A tyrosine stands out among the charged and aliphatic side chains of a largely helical site on the target, an ATP-cone domain-containing protein from Candidatus Saccharibacteria. Its partner here is an 88-residue minibinder.

Target: MVDTMLVKRGGGLEAYDPAKLRSSLAAACKSVRAPEGEAETSAALAVARVERWLMGRPEVTTADIRRKAAEALVVYNPEAAYIYQQHKNIS

Starting binder: SSAASYDRADLRALLRLVRAFRRAGPKDPEDREILKDVEADVESQIEDGDEAQINSTMRFFIRLLRRVAKSVGREERRELERMLREFD

Co-folded model of the target and the binder:
């Protein structure tokens, strides 16, 4: 399991939440009209790449993880990756 | 009116094809990483995937493998593309 903490812009800490990241990436894929199953698969593959990068890193910034997630998503849906980077907060 | 309907047996056939792609050794390093990602996901879905997810995943991976075939040598590409057409 990945035990990384995210350092937020204001300095607070948040535990890494893979479900939240996966949901955000899938939402970006759906926003560019990827079918739901494709969106879920692309998000899962991108999360797996991000988690490999997180191995051995106890803390990363939220900016770092967002950048790495976008880089991973480019592999599977470049348009969604661009949209993901443009959105500051989907919630 | 869904055209193709795929099941777990089709996922197993896709797994064999992904492994054939890896043996062919695409020249682009990113394509080799994509094949590793796809193989792991297909293995997971064979074990735990539901029918709806399998169908979308199959269509996506077939399309993706057609792109990867472009970085494989000419002779091996012909064979891999023939195998891909078996899913049509």
């Amino acid at each position: 399991m990945v035990d990384t903490m995210l350092v937020k812009r204001g300095g607070g800490l948040e535990a890494y939440d893979p479900a939240k990241l996966r949901s955000s990436l899938a939402a970006a894929c759906k926003s560019v009209r990827a079918p739901e199953g494709e969106a879920e698969t692309s998000a899962a593959l991108a999360v797996a790449r991000v988690e490999r990068w997180l191995m051995g890193r106890p803390e990363v910034t939220t900016a770092d993880i967002r950048r790495k997630a976008a880089e991973a998503l480019v592999v599977y849906n470049p348009e969604a990756a661009y949209i993901y980077q443009q959105h500051k907060n989907i919630s | 009116s869904s055209a193709a309907s795929y099941d777990r047996a089709d996922l197993r056939a896709l797994l064999r094809l992904v492994r054939a792609f890896r043996r062919a050794g695409p020249k682009d390093p990113e394509d080799r990483e994509i094949l590793k990602d796809v193989e792991a996901d297909v293995e997971s879905q064979i074990e735990d995937g539901d029918e709806a997810q399998i169908n979308s995943t199959m269509r996506f991976f077939i399309r993706l493998l057609r792109r990867v075939a472009k970085s494989v040598g000419r002779e091996e590409r012909r064979e891999l593309e023939r195998m891909l057409r078996e899913f049509d």

All structures and binding outcomes below come from computer prediction, and none has been tested in an assay. Every swap is in the binder, and each variant is built on and compared with the reference, the best design so far.

## Variant 1

Problem: What does D41H do in the binder's helix 2?

Solution: It is expected to enhance affinity and becomes the reference. Both side chains rest against target L45, while binder Q53 loses its hydrogen bond to target T41. A mostly neutral ring may suit the leucine better than a carboxylate does.

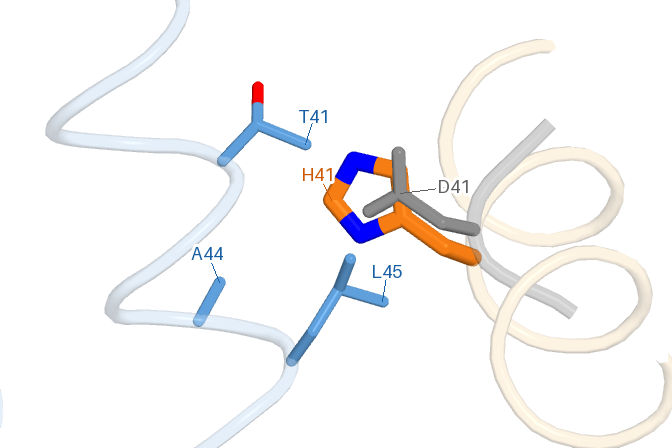
D41H near target T41, A44 and L45, with the old side chain gray, the new one orange and target residues blue. Here and below, any dashes link polar atoms that lie close in one sampled model; the description keeps to bonds found in a majority of the models.

## Variant 2

Problem: How does F60L, in helix 3, fare?

Solution: It ranks worse and is dropped. F60 spans target E38, T41 and Y76, whereas leucine reaches only T41. Binder E30 and I34 also lose touch with target V75 and Y76, respectively. Despite new contacts at binder Q53 and S56, the smaller side chain probably leaves this surface underfilled.

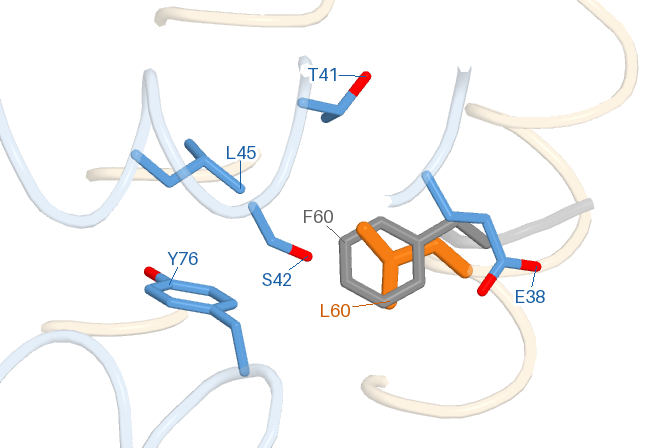
F60L with target E38, T41, S42, L45 and Y76.

## Variant 3

Problem: What follows from D37T in helix 2?

Solution: Predicted affinity falls sharply, and the reference stays. D37 forms salt bridges with target R49 and R52 and a hydrogen bond with Y76. Neutral threonine instead lies against target T41 and L45, and the binder shifts. Binder E30 takes over the bonds to R52 and Y76, apparently without making up the loss.

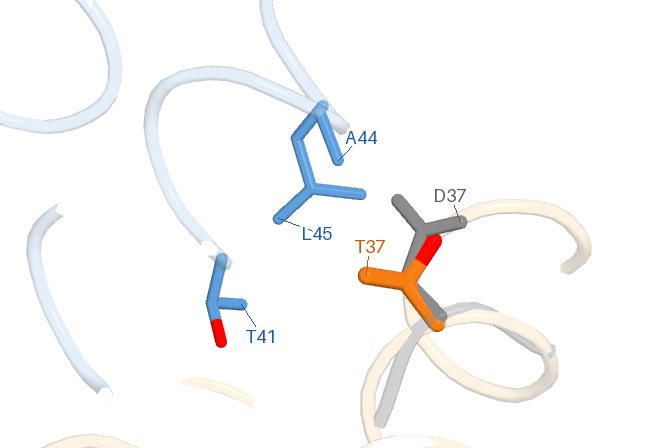
D37T near target T41, A44 and L45, with the old binder laid onto the new pose.

## Variant 4

Problem: What happens with the loop swaps D50K and Q53H?

Solution: The pair ranks better and is carried forward. Position 50 makes no lasting target contact either way. Q53 has none in the reference, but H53 settles against target E36 and G37, and binder S56 and T57 gain hydrogen bonds to the G37 backbone. Histidine may help seat this end, though K50 could also contribute by complementing the nearby acidic surface.

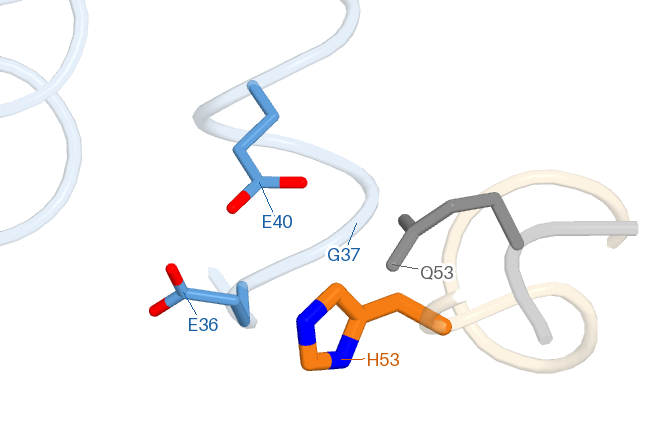
Q53H with target E36, G37 and E40.

## Variant 5

Problem: How does F60L behave in this reference?

Solution: It is expected to reduce affinity greatly and is discarded. F60 now covers target S42 as well as E38, T41 and Y76, and leucine again keeps only T41. The hydrogen bonds to target G37 vanish too, suggesting that the ring helps position its whole helix.

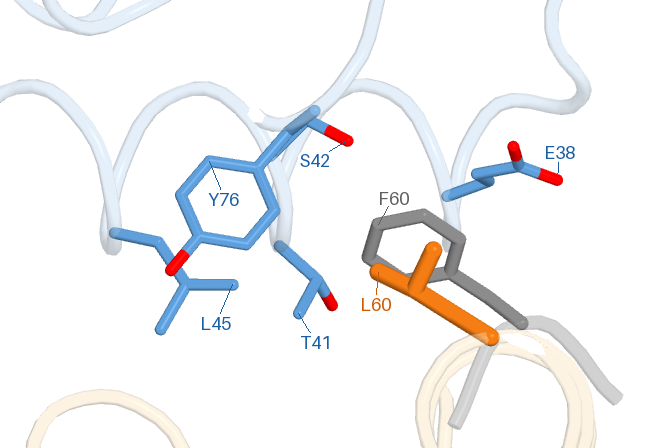
F60L beside target E38, T41, S42, L45 and Y76.

## Variant 6

Problem: What does reversing a charge with K36E in helix 2 do?

Solution: The ranking hardly moves, so K36 stays. Neither side chain engages the target steadily. Binder E33 gains salt bridges to target R49 and R52 with no evident benefit, perhaps because exposed ion pairs compete with water.

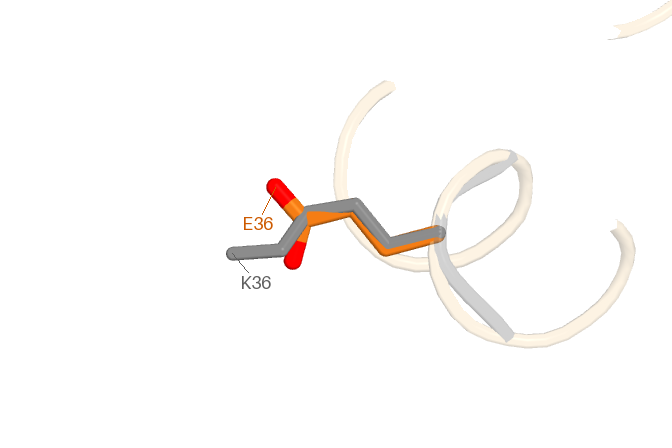
K36E, with no target residue close enough to draw.

## Variant 7

Problem: How do F60Y, R63I and L64R work together in helix 3?

Solution: They rank far worse and are not kept. Y60 adds hydrogen bonds to target S42 and the Y76 backbone, and R64 bonds to the backbone of target V75 and Y76. However, I63 gives up the salt bridge to target E38, and the bonds to target G37 disappear. The new polar contacts apparently fail to compensate, though no single swap can be blamed.

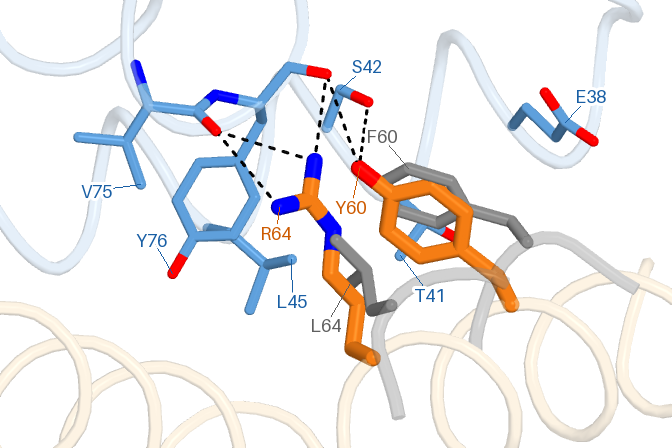
F60Y and L64R with target E38, T41, S42, L45, V75 and Y76.

## Variant 8

Problem: What comes of combining E30M, D37Y and F60L across helices 2 and 3?

Solution: The variant ranks far worse, leaving the reference in place. No reliable binding arrangement emerges, so its contacts cannot be read. It removes the acids facing target R49 and R52 along with the phenyl ring, plausibly weakening both parts of the interface.

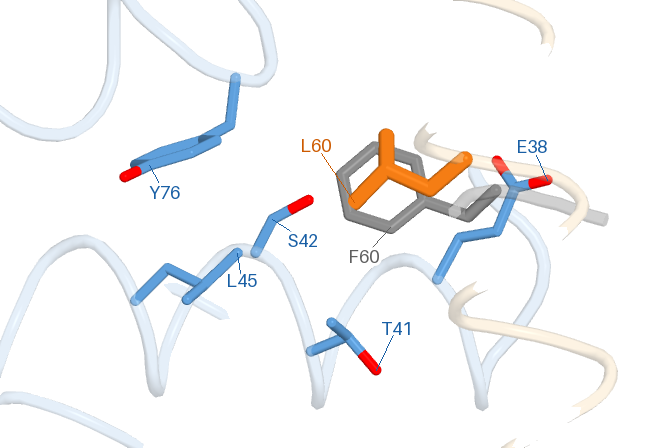
F60L near target E38, T41, S42, L45 and Y76.

## Variant 9

Problem: What is the effect of I34R and V38T in helix 2, with R67T in helix 3?

Solution: A large drop in predicted affinity rules them out. I34 lies against target V75 and Y76, but arginine keeps only V75. T38 grazes target L45 as valine does, and T67 loses a faint contact with V75. The bonds to target G37 also go. A charge may fit poorly on this nonpolar patch, although the swaps are not separated.

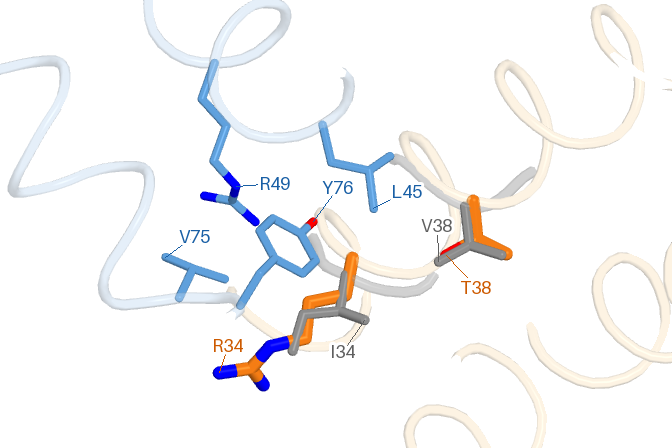
I34R and V38T with target L45, R49, V75 and Y76.

## Variant 10

Problem: What about A3N in the opening loop and Q45L in helix 2?

Solution: Expected affinity is essentially unchanged, and neither is adopted. Both positions lack steady target contacts before and after. Binder E33 gains a salt bridge to target R52 and binder H41 leaves target T41, with no visible net effect.

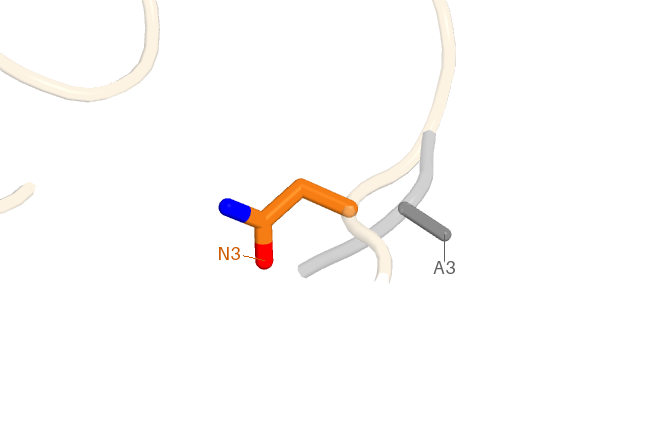
A3N, with no target residue near enough to show.

## Variant 11

Problem: How do E30I and I34M in helix 2 fare with L64K in helix 3?

Solution: This combination ranks far worse and is set aside. I30 loses the salt bridge to target R49 and only brushes V75. M34 retains target V75 and Y76, and K64 stays against Y76 while bonding to its backbone. The lost charge pair and the loss of bonds to target G37 may outweigh that addition.

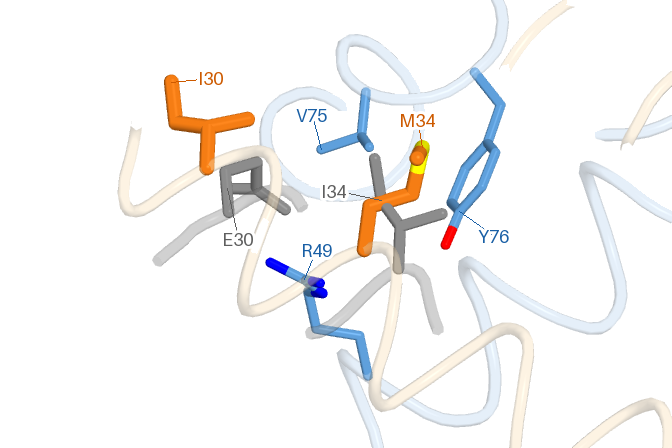
I34M and E30I with target R49, V75 and Y76.

## Variant 12

Problem: What results from E30D in helix 2 plus S56Q and R63Y in helix 3?

Solution: They are expected to reduce affinity considerably, so the reference holds. D30 keeps the charge but scarcely reaches target R49, and Y63 abandons target E38. Q56 preserves its bond to target G37, while binder T57 switches to target T41. Binder K36 also approaches the like-charged target R52. Poorer charge pairing is a plausible cause.

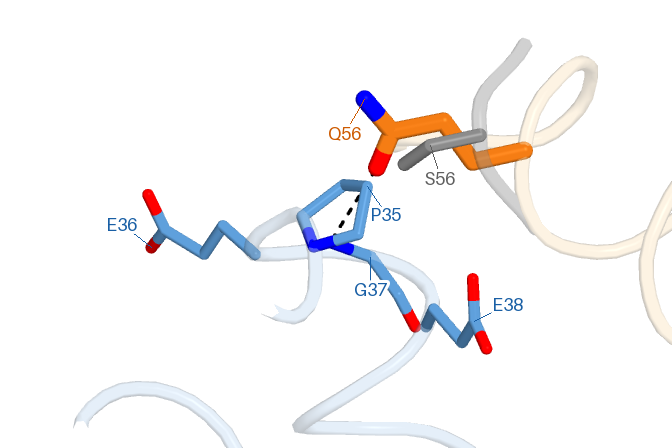
S56Q with target P35, E36, G37 and E38.

## Variant 13

Problem: Where do V38A in helix 2 and S56A and F60R in helix 3 leave the design?

Solution: It ranks far worse, and all three are dropped. A38 no longer reaches target L45. A56 touches target G37 and E38 but has no hydroxyl for hydrogen bonding. R60 bonds to target S42 and the Y76 backbone yet leaves E38 and T41 uncovered. As in variant 7, added polar bonds seem unable to repay the losses.

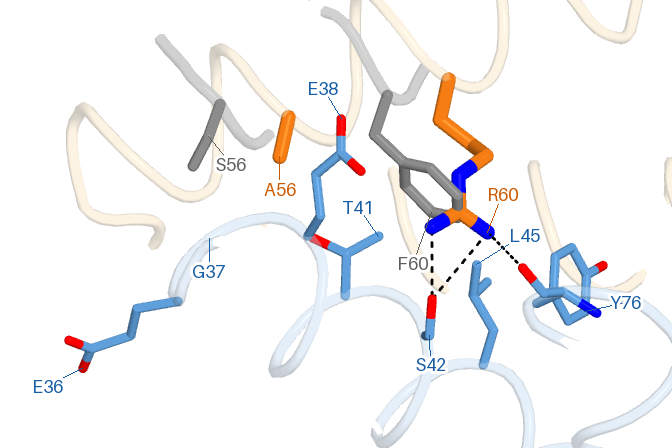
F60R and S56A with target E36, G37, E38, T41, S42, L45 and Y76.

## Variant 14

Problem: What do H53Q in the loop and T57I in helix 3 do?

Solution: The pair is expected to reduce affinity and is not retained. Q53 trades contact with target E36 and G37 for a hydrogen bond to E40. I57 cannot bond to the G37 backbone and only skims target T41, and binder S56 loses its G37 bond too. Small hydroxyl side chains may suit the exposed backbone at this glycine.

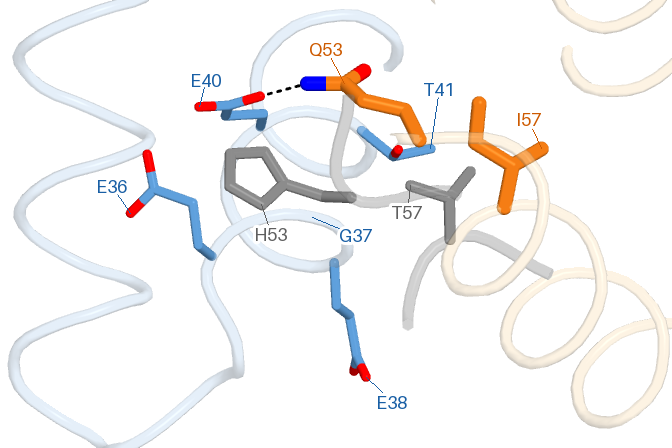
H53Q and T57I with target E36, G37, E38, E40 and T41.

## Variant 15

Problem: How does F61L in helix 3 fare with M83E and F87L in helix 4?

Solution: Together they rank better and form the new reference. L61 meets target T41 as F61 does, and positions 83 and 87 stay off the interface. Binder V38 gains contact with target L45, and binder E33 pairs with target R52. Binder D37 gains target A48 but loses its bonds to R49 and Y76. Repacking within the binder may help, but these mixed changes do not clearly explain the gain.

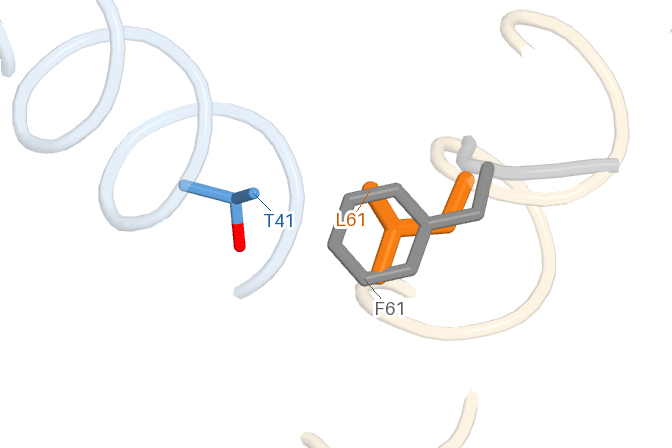
F61L with target T41.

## Variant 16

Problem: What changes with E33V in helix 2 and R67E in helix 3?

Solution: The ranking is about level, and the reference stands. V33 gives up the salt bridge to target R52, and E67 loses a hydrogen bond to the target V75 backbone. Both contacts look dispensable, unless the swaps offset each other.

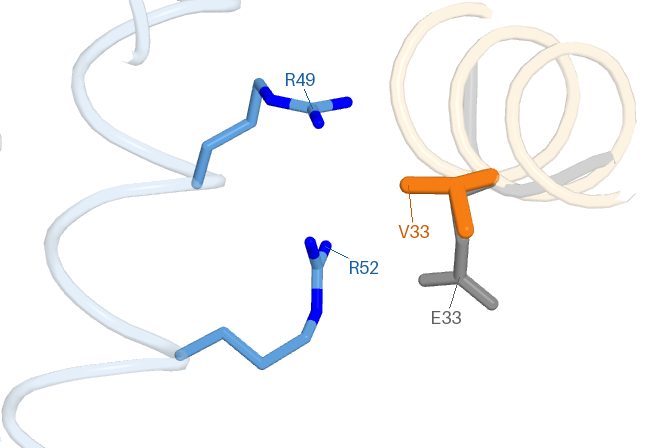
E33V with target R49 and R52.

## The resulting design

Variant 15 is the best overall and ranks far better than the start, with a confidently predicted interface. It carries D41H, D50K, Q53H, F61L, M83E and F87L.

Final binder: SSAASYDRADLRALLRLVRAFRRAGPKDPEDREILKDVEAHVESQIEDGKEAHINSTMRFLIRLLRRVAKSVGREERRELERELRELD

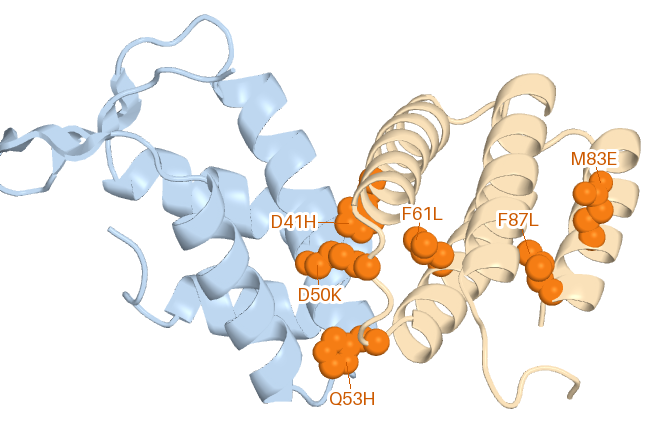
The final complex, with the target pale blue, the binder pale orange and side chains that differ from the start as orange spheres.

## What this target wants

The predictions favor phenylalanine at binder position 60, spanning target E38, T41, S42 and Y76, and an acid at binder position 37, facing target R52. Single swaps support both. Histidine is preferred to aspartate at binder position 41.

Evidence from combined swaps is less direct. It favors nonpolar binder residues at 34 and 64 around target V75 and Y76, at 38 against target L45, and at 61 against target T41. It also supports binder E30 reaching target R49, binder R63 pairing with target E38, and binder H53, S56 and T57 gathered around target E36 and G37.

For predicted affinity, avoid shrinking F60, removing the charges at binder positions 30, 37 and 63, or trading nonpolar packing for extra hydrogen bonds. Binder positions 3, 33, 36, 45 and 67 appear more tolerant of the swaps tried.